A leucine near the C terminus of the target lies between a strand and a helix of the starting minibinder. The target is the CRISPR-associated protein Csb2 from Nitrospirillum amazonense, possibly a single domain of it, and the binder has 66 residues.

Target sequence: MDGSASVMQPEVAPRPAGDALVFGIMAASRPLSRDRLTVLRAVRAALMSLARTADGGVLPLFSGHGEGPGPARPGDHRHVYIAALDDDGDGRLDQILVMAPWRVDRGVAPTDDNRADFARVTGRLALVRAGAAGVLTLAPPLPLPGERGRVWLSRTPYRPTRHPAKGADAATFVVEDVRRECARRGLPAPSGAQPLMIRPGPRGGLSARLCLSFTEPVAGPLLLGRDAHRGGGLFSASVPLD

Starting binder sequence: MKTFTEEELEVVLAEAQSLHPEIDFDLVNVPRGGGLYTVPALTFKGEVPKESIERVKETVKRLLAR

The predicted pose of the binder on its target:
């Protein structure tokens, strides 16, 4: 193994720890929350640019294209998850989350190469040109704080992975869909799934905020549903006071 | 087991936040018993030491018990 000494020095301090990372957006460059989708596209493009291989391709870990001889399977969760959050509530995005697939999907196991690729690419993410949303300057990444709990609340809205049958009850459909999604992710079956709010989605379908309960504590991050790779369906652990 | 309105939780939250200004948290109702009732629950933002979580829990439980 021969890594260039000059290549390694800029990424050593502050070395990203682990496989779920938070990048603070420097205050002078924080985009408006309404530009979230534009920002997410730009972050994905920046990661893909950093993930280019010598042969002109892009590492599947960041592109989402399947590996091996067959076509990529629908619902393949073998690529990174990205979220853009207004965590301090001021109407501007202040954090970018980048999470390895094996940290979000229990059915995905990392390889040594995947871990090295994740660390190398995310360690170089510092500046993101997001068009009309501006140029984002990112702080060095920190580990995503650990969450563990039995009760989880939607932090971003959940989008079902399927479309309801005509005439289906929305609450029943969303509960069934999120239970199926938990199973696909290798999570325990929820002991409860309670819709807190259900609304029509932007182009049809449903958008929901949920409370999920588990018999035993589950380790986060929990990121479920159709928009999970773009930070939809993110949940926060709660500490019940009973 | 007492249930609390959203308005009661907002008052308790404001008081608890004034006592712990360095900790970022929220106080909400979560369903119990398959949705038949609710209990108060805390959510925390950022990295919060376990000791700080326990201090906030103690404060909020005390305020709710009044």
């Amino acid at each position: 193994m021969d890594g260039s000494a000059s290549v390694m020095q800029p990424e050593v301090a502050p070395r990203p720890a682990g496989d779920a990372l938070v990048f603070g957006i420097m205050a002078a460059s924080r985009p408006l929350s309404r530009d979230r989708l534009t920002v997410l596209r730009a972050v994905r493009a920046a990661l893909m640019s950093l993930a280019r291989t010598a042969d002109g391709g892009v590492l599947p870990l960041f592109s989402g294209h399947g590996e091996g001889p067959g076509p990529a399977r629908p619902g393949d969760h073998r690529h990174v998850y990205i979220a853009a959050l207004d965590d301090d509530g001021d109407g501007r995005l202040d954090q970018i989350l980048v999470m390895a697939p094996w940290r979000v999907d229990r059915g995905v196991a990392p390889t040594d190469d995947n871990r090295a690729d994740f660390a190398r690419v995310t360690g170089r993410l510092a500046l993101v040109r997001a068009g009309a949303a501006g140029v984002l300057t990112l702080a060095p990444p920190l580990p995503l704080p650990g969450e563990r709990g039995r009760v989880w609340l939607s932090r971003t809205p959940y989008r079902p992975t399927r479309h309801p049958a005509k005439g289906a009850d929305a609450a029943t459909f969303v509960v069934e869909d999120v239970r199926r999604e938990c199973a696909r992710r290798g999570l325990p079956a929820p002991s409860g799934a309670q819709p807190l709010m259900i609304r029509p989605g932007p182009r049809g379908g449903l958008s929901a905020r949920l409370c999920l309960s588990f018999t035993e504590p589950v380790a986060g991050p929990l990121l479920l549903g159709r928009d999970a790779h773009r930070g939809g369906g993110l949940f926060s652990a709660s500490v019940p006071l009973d | 087991m007492k249930t609390f309105t959203e308005e009661e939780l907002e008052v308790v939250l404001a008081e608890a936040q004034s006592l712990h200004p360095e900790i970022d948290f929220d106080l909400v109702n979560v369903p119990r018993g398959g949705g038949l009732y609710t209990v108060p629950a805390l959510t925390f933002k950022g990295e919060v030491p376990k000791e700080s979580i326990e201090r906030v829990k103690e404060t909020v439980k005390r305020l709710l018990a009044r």

That leucine, L241, belongs to the target's tail, which forms backbone hydrogen bonds with the binder's second strand. The binder's first strand rests on nearby target strands. All structures here are computed, and every effect on binding is estimated from them rather than measured. Each step makes replacements in the binder and is compared with the reference, the best design up to that point.

The first step is K50E, in the second helix, where the lysine has no persistent contact with the target. Predicted binding is stronger, and K50E is carried forward. The glutamate makes no lasting contact either, although binder P31 now also touches target L196. The charge reversal may act indirectly, but the contacts do not explain the gain.

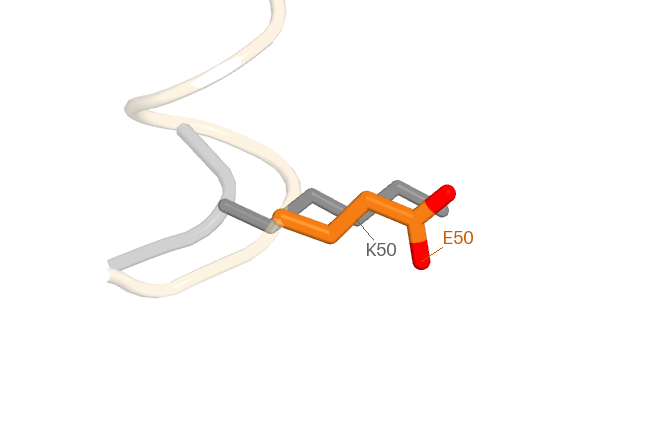
K50E, with no target residue near enough to draw; close-ups show the old side chain in gray, the new one in orange and target residues in blue. Throughout, dashed lines are the polar contacts of just the one model drawn; only those that persist from model to model count as bonds in the text.

A41M/T43R changes two second-strand residues that lie against target P240 and S238, respectively. The modelled interaction gets much weaker, so the reference stands. The binder shifts, with M41 on target S238 and R43 on S236, close to the like charge of target R155. Binder V30 loses target V151, and P31 loses Q194 and L196, though new contacts form elsewhere. Crowding and charge repulsion are both plausible, and this step cannot separate them.

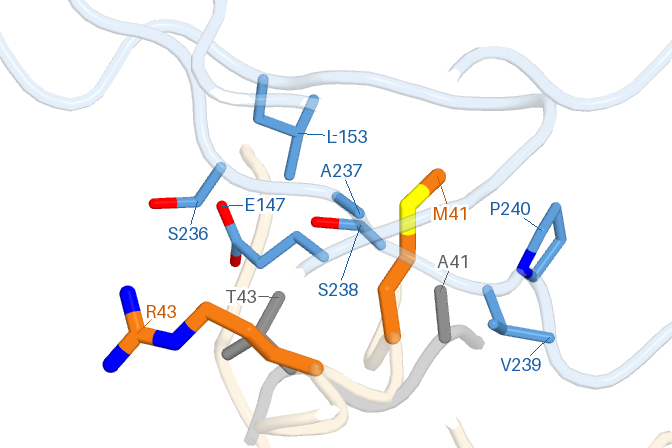
A41M/T43R with target L153 and S236 to P240.

A41V alone alters the alanine that rests on target P240. Predicted binding is far weaker, and the replacement is dropped. The complex can no longer be modelled with confidence. Valine normally suits a strand, so the likely problem is a lack of room for its branched side chain.

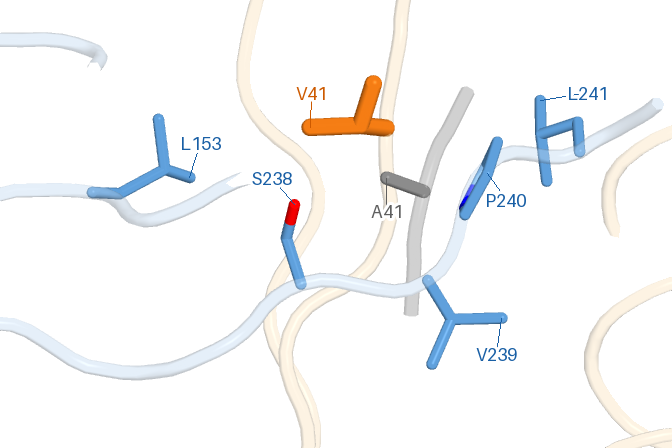
A41V with target L153 and S238 to L241.

G46W replaces a loop glycine that only grazes target P145. The modelled interaction weakens sharply, and the glycine stays. The tryptophan lies on target L144 and P145, while binder K45 trades its hydrogen bond to the backbone of target D87 for a salt bridge with that residue. Added contact is thus no guarantee of improvement, and the loop may need the backbone freedom of glycine.

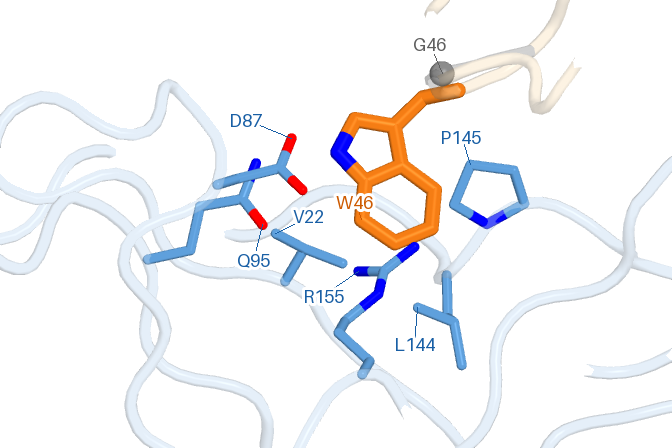
G46W with target D87, L144, P145 and R155.

In L42A/L64F, the first leucine hydrogen-bonds through its backbone to target V239 and leans on L241, while the second, in the helix, just reaches L241. The pair makes predicted binding much weaker and is discarded. No reliable binding arrangement emerges. Shrinking one side chain and enlarging the other may spoil the hydrophobic surface around L241, with either or both responsible.

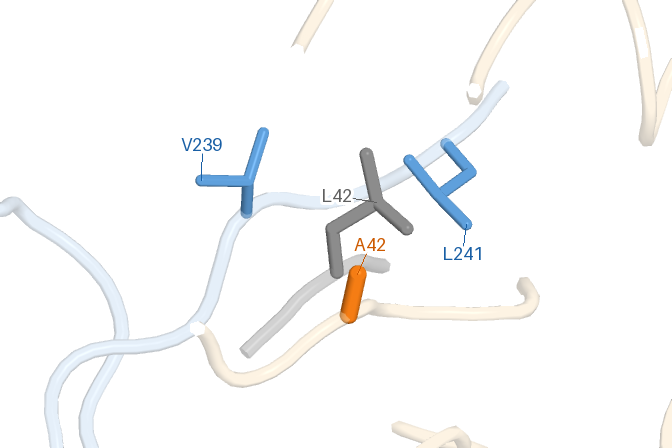
L42A with target V239 and L241.

D24S/G33D changes a first-strand residue and a loop residue, neither in steady contact with the target. The modelled interaction gets stronger, and both replacements join the reference. The new side chains also stay clear of the target, leaving the gain unexplained by contacts and unassigned to either one.

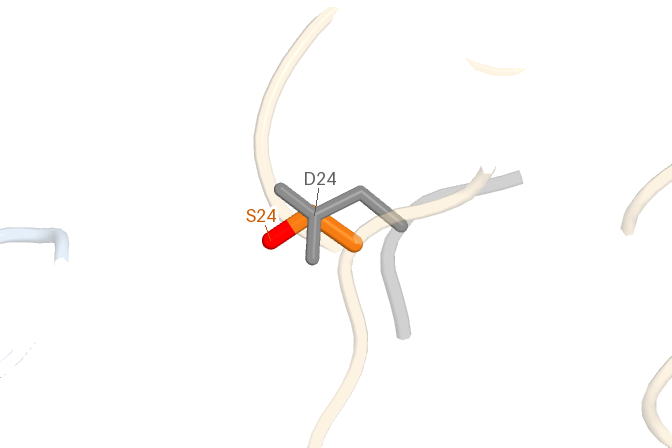
D24S, with no target residue within drawing range.

The next step is F44Y/K45D. Binder F44 sits on target V239, and K45 lies against target D87 and hydrogen-bonds to its backbone. Predicted binding becomes far weaker, and neither replacement is kept. The binder's placement is too uncertain to assign contacts. Aspartate cannot donate the lysine's hydrogen bond and could repel D87, while the tyrosine hydroxyl may fit poorly in a nonpolar setting.

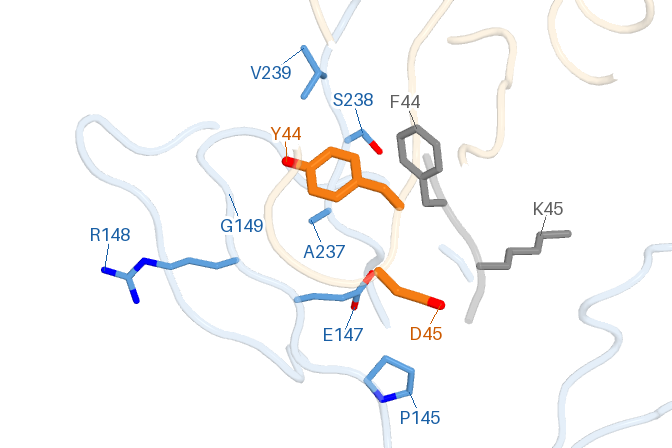
F44Y/K45D with target P145, E147 and A237 to V239.

R32K/L42F involves the arginine that covers target P240 and forms a salt bridge with D242, together with the leucine beside V239 and L241. The result is a much weaker modelled interaction, and the reference is unchanged. Again, no trustworthy arrangement is found. Lysine keeps the charge but lacks arginine's flat, broad tip, and phenylalanine may not match the space that leucine fills; their separate effects are unknown.

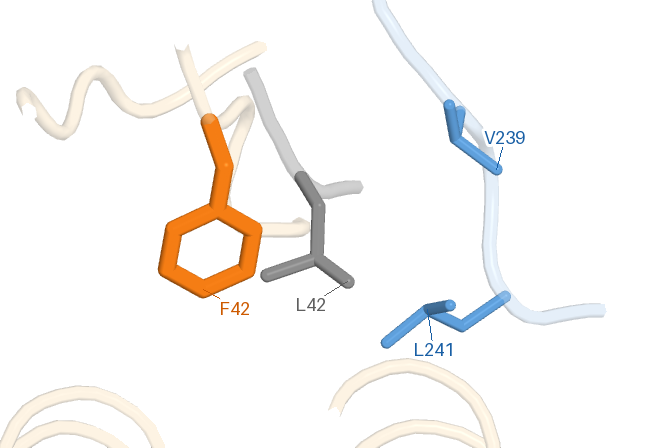
L42F with target V239 and L241, the variant superimposed on the earlier design's pose.

M1H/T43I pairs the N-terminal residue, which has no stable target contact, with the threonine on target S238. Predicted binding is stronger, and both are retained. I43 spans target S236 and S238, and binder E47 gains a hydrogen bond to the backbone of target G146. Isoleucine keeps the strand-favoring branch of threonine while covering more surface. That is a plausible cause, although H1, which stays off the target, may also contribute.

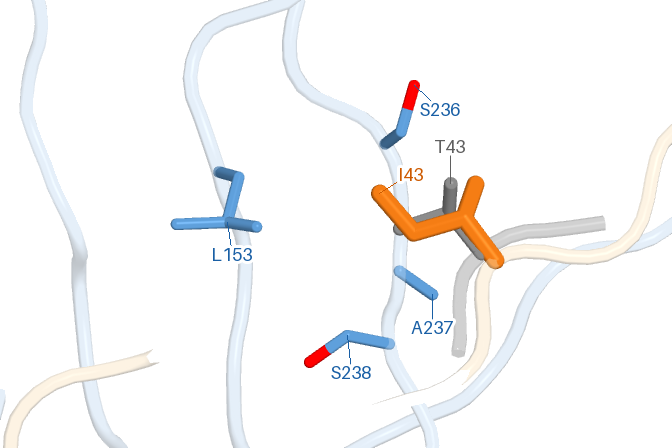
T43I with target L153, S236, A237 and S238.

R32G/A41D changes two residues that touch target P240, the arginine also pairing with D242. The modelled interaction gets far weaker, and the pair is set aside. G32 makes no lasting contact, whereas D41 hydrogen-bonds to target S238 and presses on S238 to P240. Despite some new packing elsewhere, binder P40 loses its backbone bond to L241, V39 leaves D242 and V30 leaves V151. The new hydrogen bond apparently cannot offset the missing salt bridge and disturbed strand pairing.

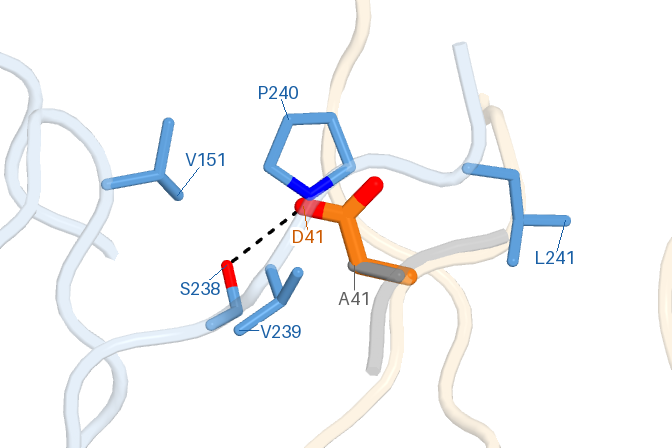
A41D with target V151 and S238 to L241.

A41K changes only the alanine on target P240. Predicted binding is much weaker, so alanine remains. The lysine merely brushes target S238 to P240, and the binder moves, pulling V30 from target V151 and P31 from Q194 and C211. Methionine, valine, aspartate and lysine differ in chemistry but all exceed alanine in size, which suggests a tight space. Only valine and lysine are tested alone.

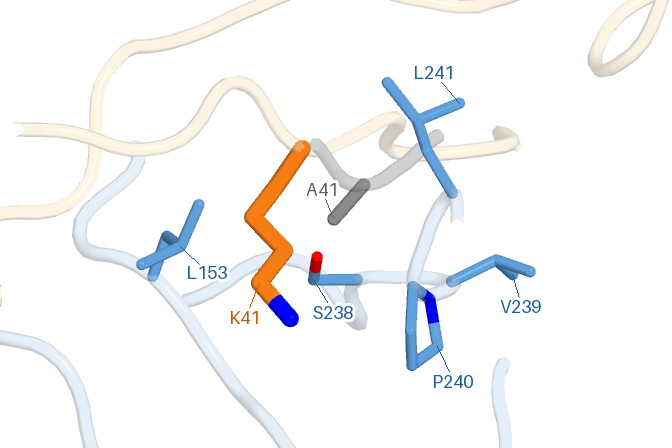
A41K with target L153 and S238 to L241.

L42S/I43N replaces neighboring residues that engage target V239 and L241, and S236 and S238, respectively. A large weakening of the modelled interaction follows, and both replacements are rejected. The model gives no dependable placement of the binder. These polar residues offer less hydrophobic surface and favor strands less, which could undermine the pairing with the target's tail.

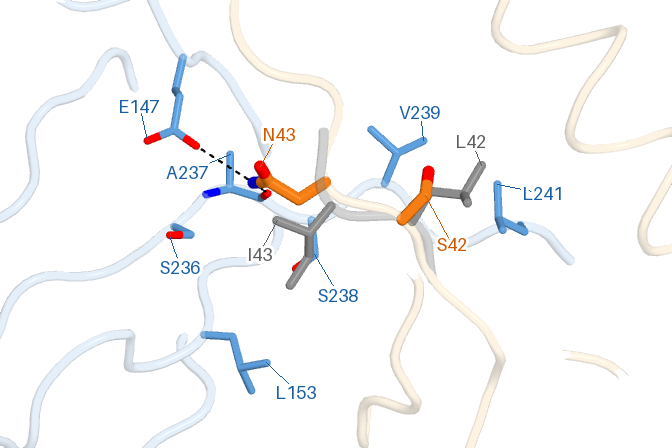
L42S/I43N with target L153, S236 to V239 and L241.

V30A/K45Q alters the valine on target V151 and L153 and the lysine bonded to the backbone of D87. Predicted binding is far weaker, and the reference holds. A30 scarcely reaches L153, Q45 scarcely reaches D87, and binder E47 loses its bond to target G146. The binder seems to loosen at two separate places, whose shares in the loss are unresolved.

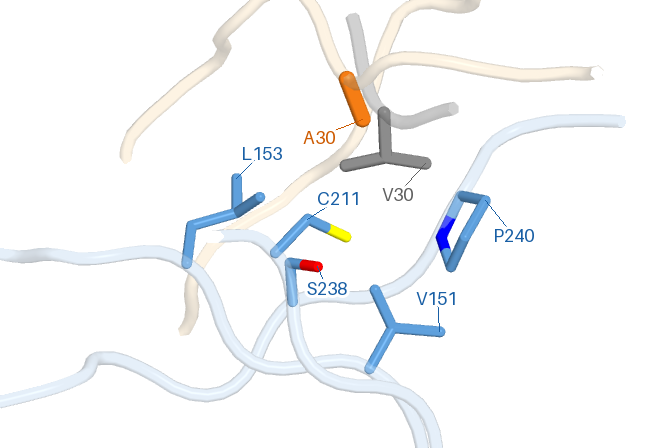
V30A with target V151, L153 and C211.

V30T/R32H revisits that valine on target V151 and L153, along with the arginine on P240 and D242. The modelled interaction gets weaker, and the pair is not adopted. T30, similar to valine in shape, keeps both contacts, but H32 only skims D242 and binder A41 comes off P240. The lost salt bridge is a likely cause, though a hydroxyl on the hydrophobic patch may also carry a cost.

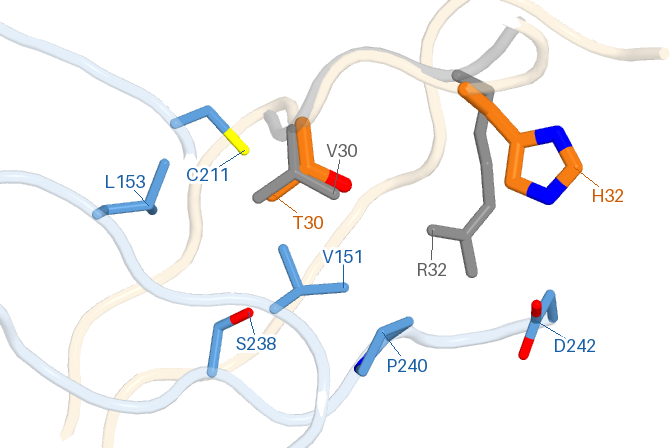
V30T/R32H with target V151, L153, P240 and D242.

V39A shortens the second-strand residue lying against target D242. Predicted binding is weaker, and valine is kept. A39 has no steady contact, binder R32 and A41 both leave target P240, and P40 loses its backbone bond to L241, although binder V28 now reaches L153. The valine probably helps hold the target's tail in place for its neighbors.

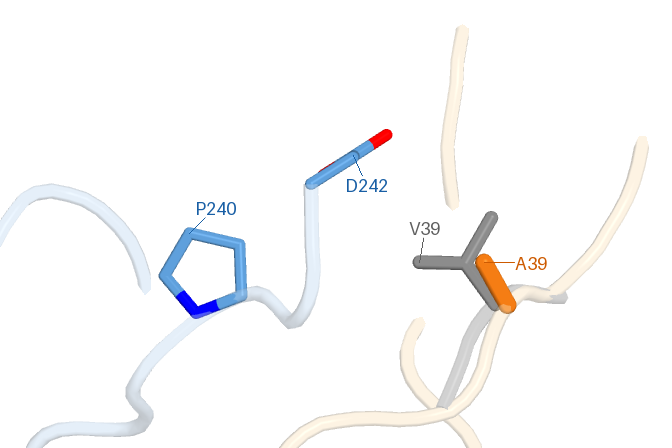
V39A with target P240 and D242.

The best design overall carries M1H/D24S/G33D/T43I/K50E. Its predicted binding is much stronger than that of the start, and its interface is modelled with confidence.

Final binder sequence: HKTFTEEELEVVLAEAQSLHPEISFDLVNVPRDGGLYTVPALIFKGEVPEESIERVKETVKRLLAR

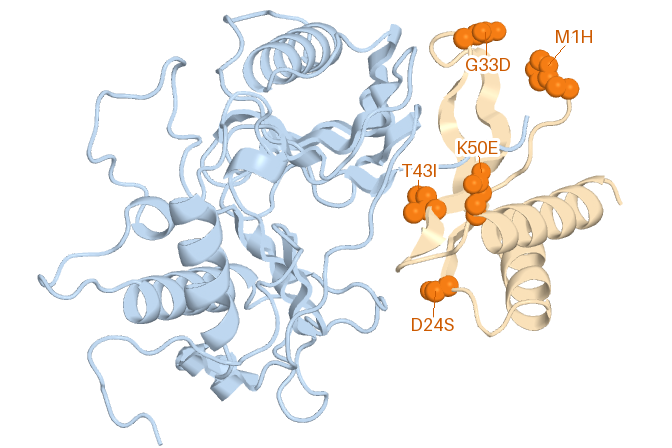
The final complex, with the target in pale blue, the binder in pale orange and side chains that differ from the start as orange spheres.

For this target, the predictions favor a binder strand paired with the tail, with backbone bonds from binder P40 to target L241 and from L42 to V239. Along that strand they favor valine at 39, a side chain as small as alanine at 41, leucine at 42, isoleucine at 43 over target S236 and S238, and phenylalanine at 44 on V239. Binder K57, V60 and K61 complete the packing around L241. On the first strand, V30 and P31 supply nonpolar cover for target V151, L153, Q194, L196 and C211, and R32 reaches both P240 and D242. At the other end, K45 and E47 bond to the backbone of target D87 and G146.

The clearest things to avoid, each tested alone, are a larger residue at 41, tryptophan at 46 and alanine at 39. Paired replacements also argue, less firmly, against changing L42 or R32, shrinking V30, or removing the positive charge at 45. Positions away from the interface remain worth varying, since they give predicted gains that contacts do not explain.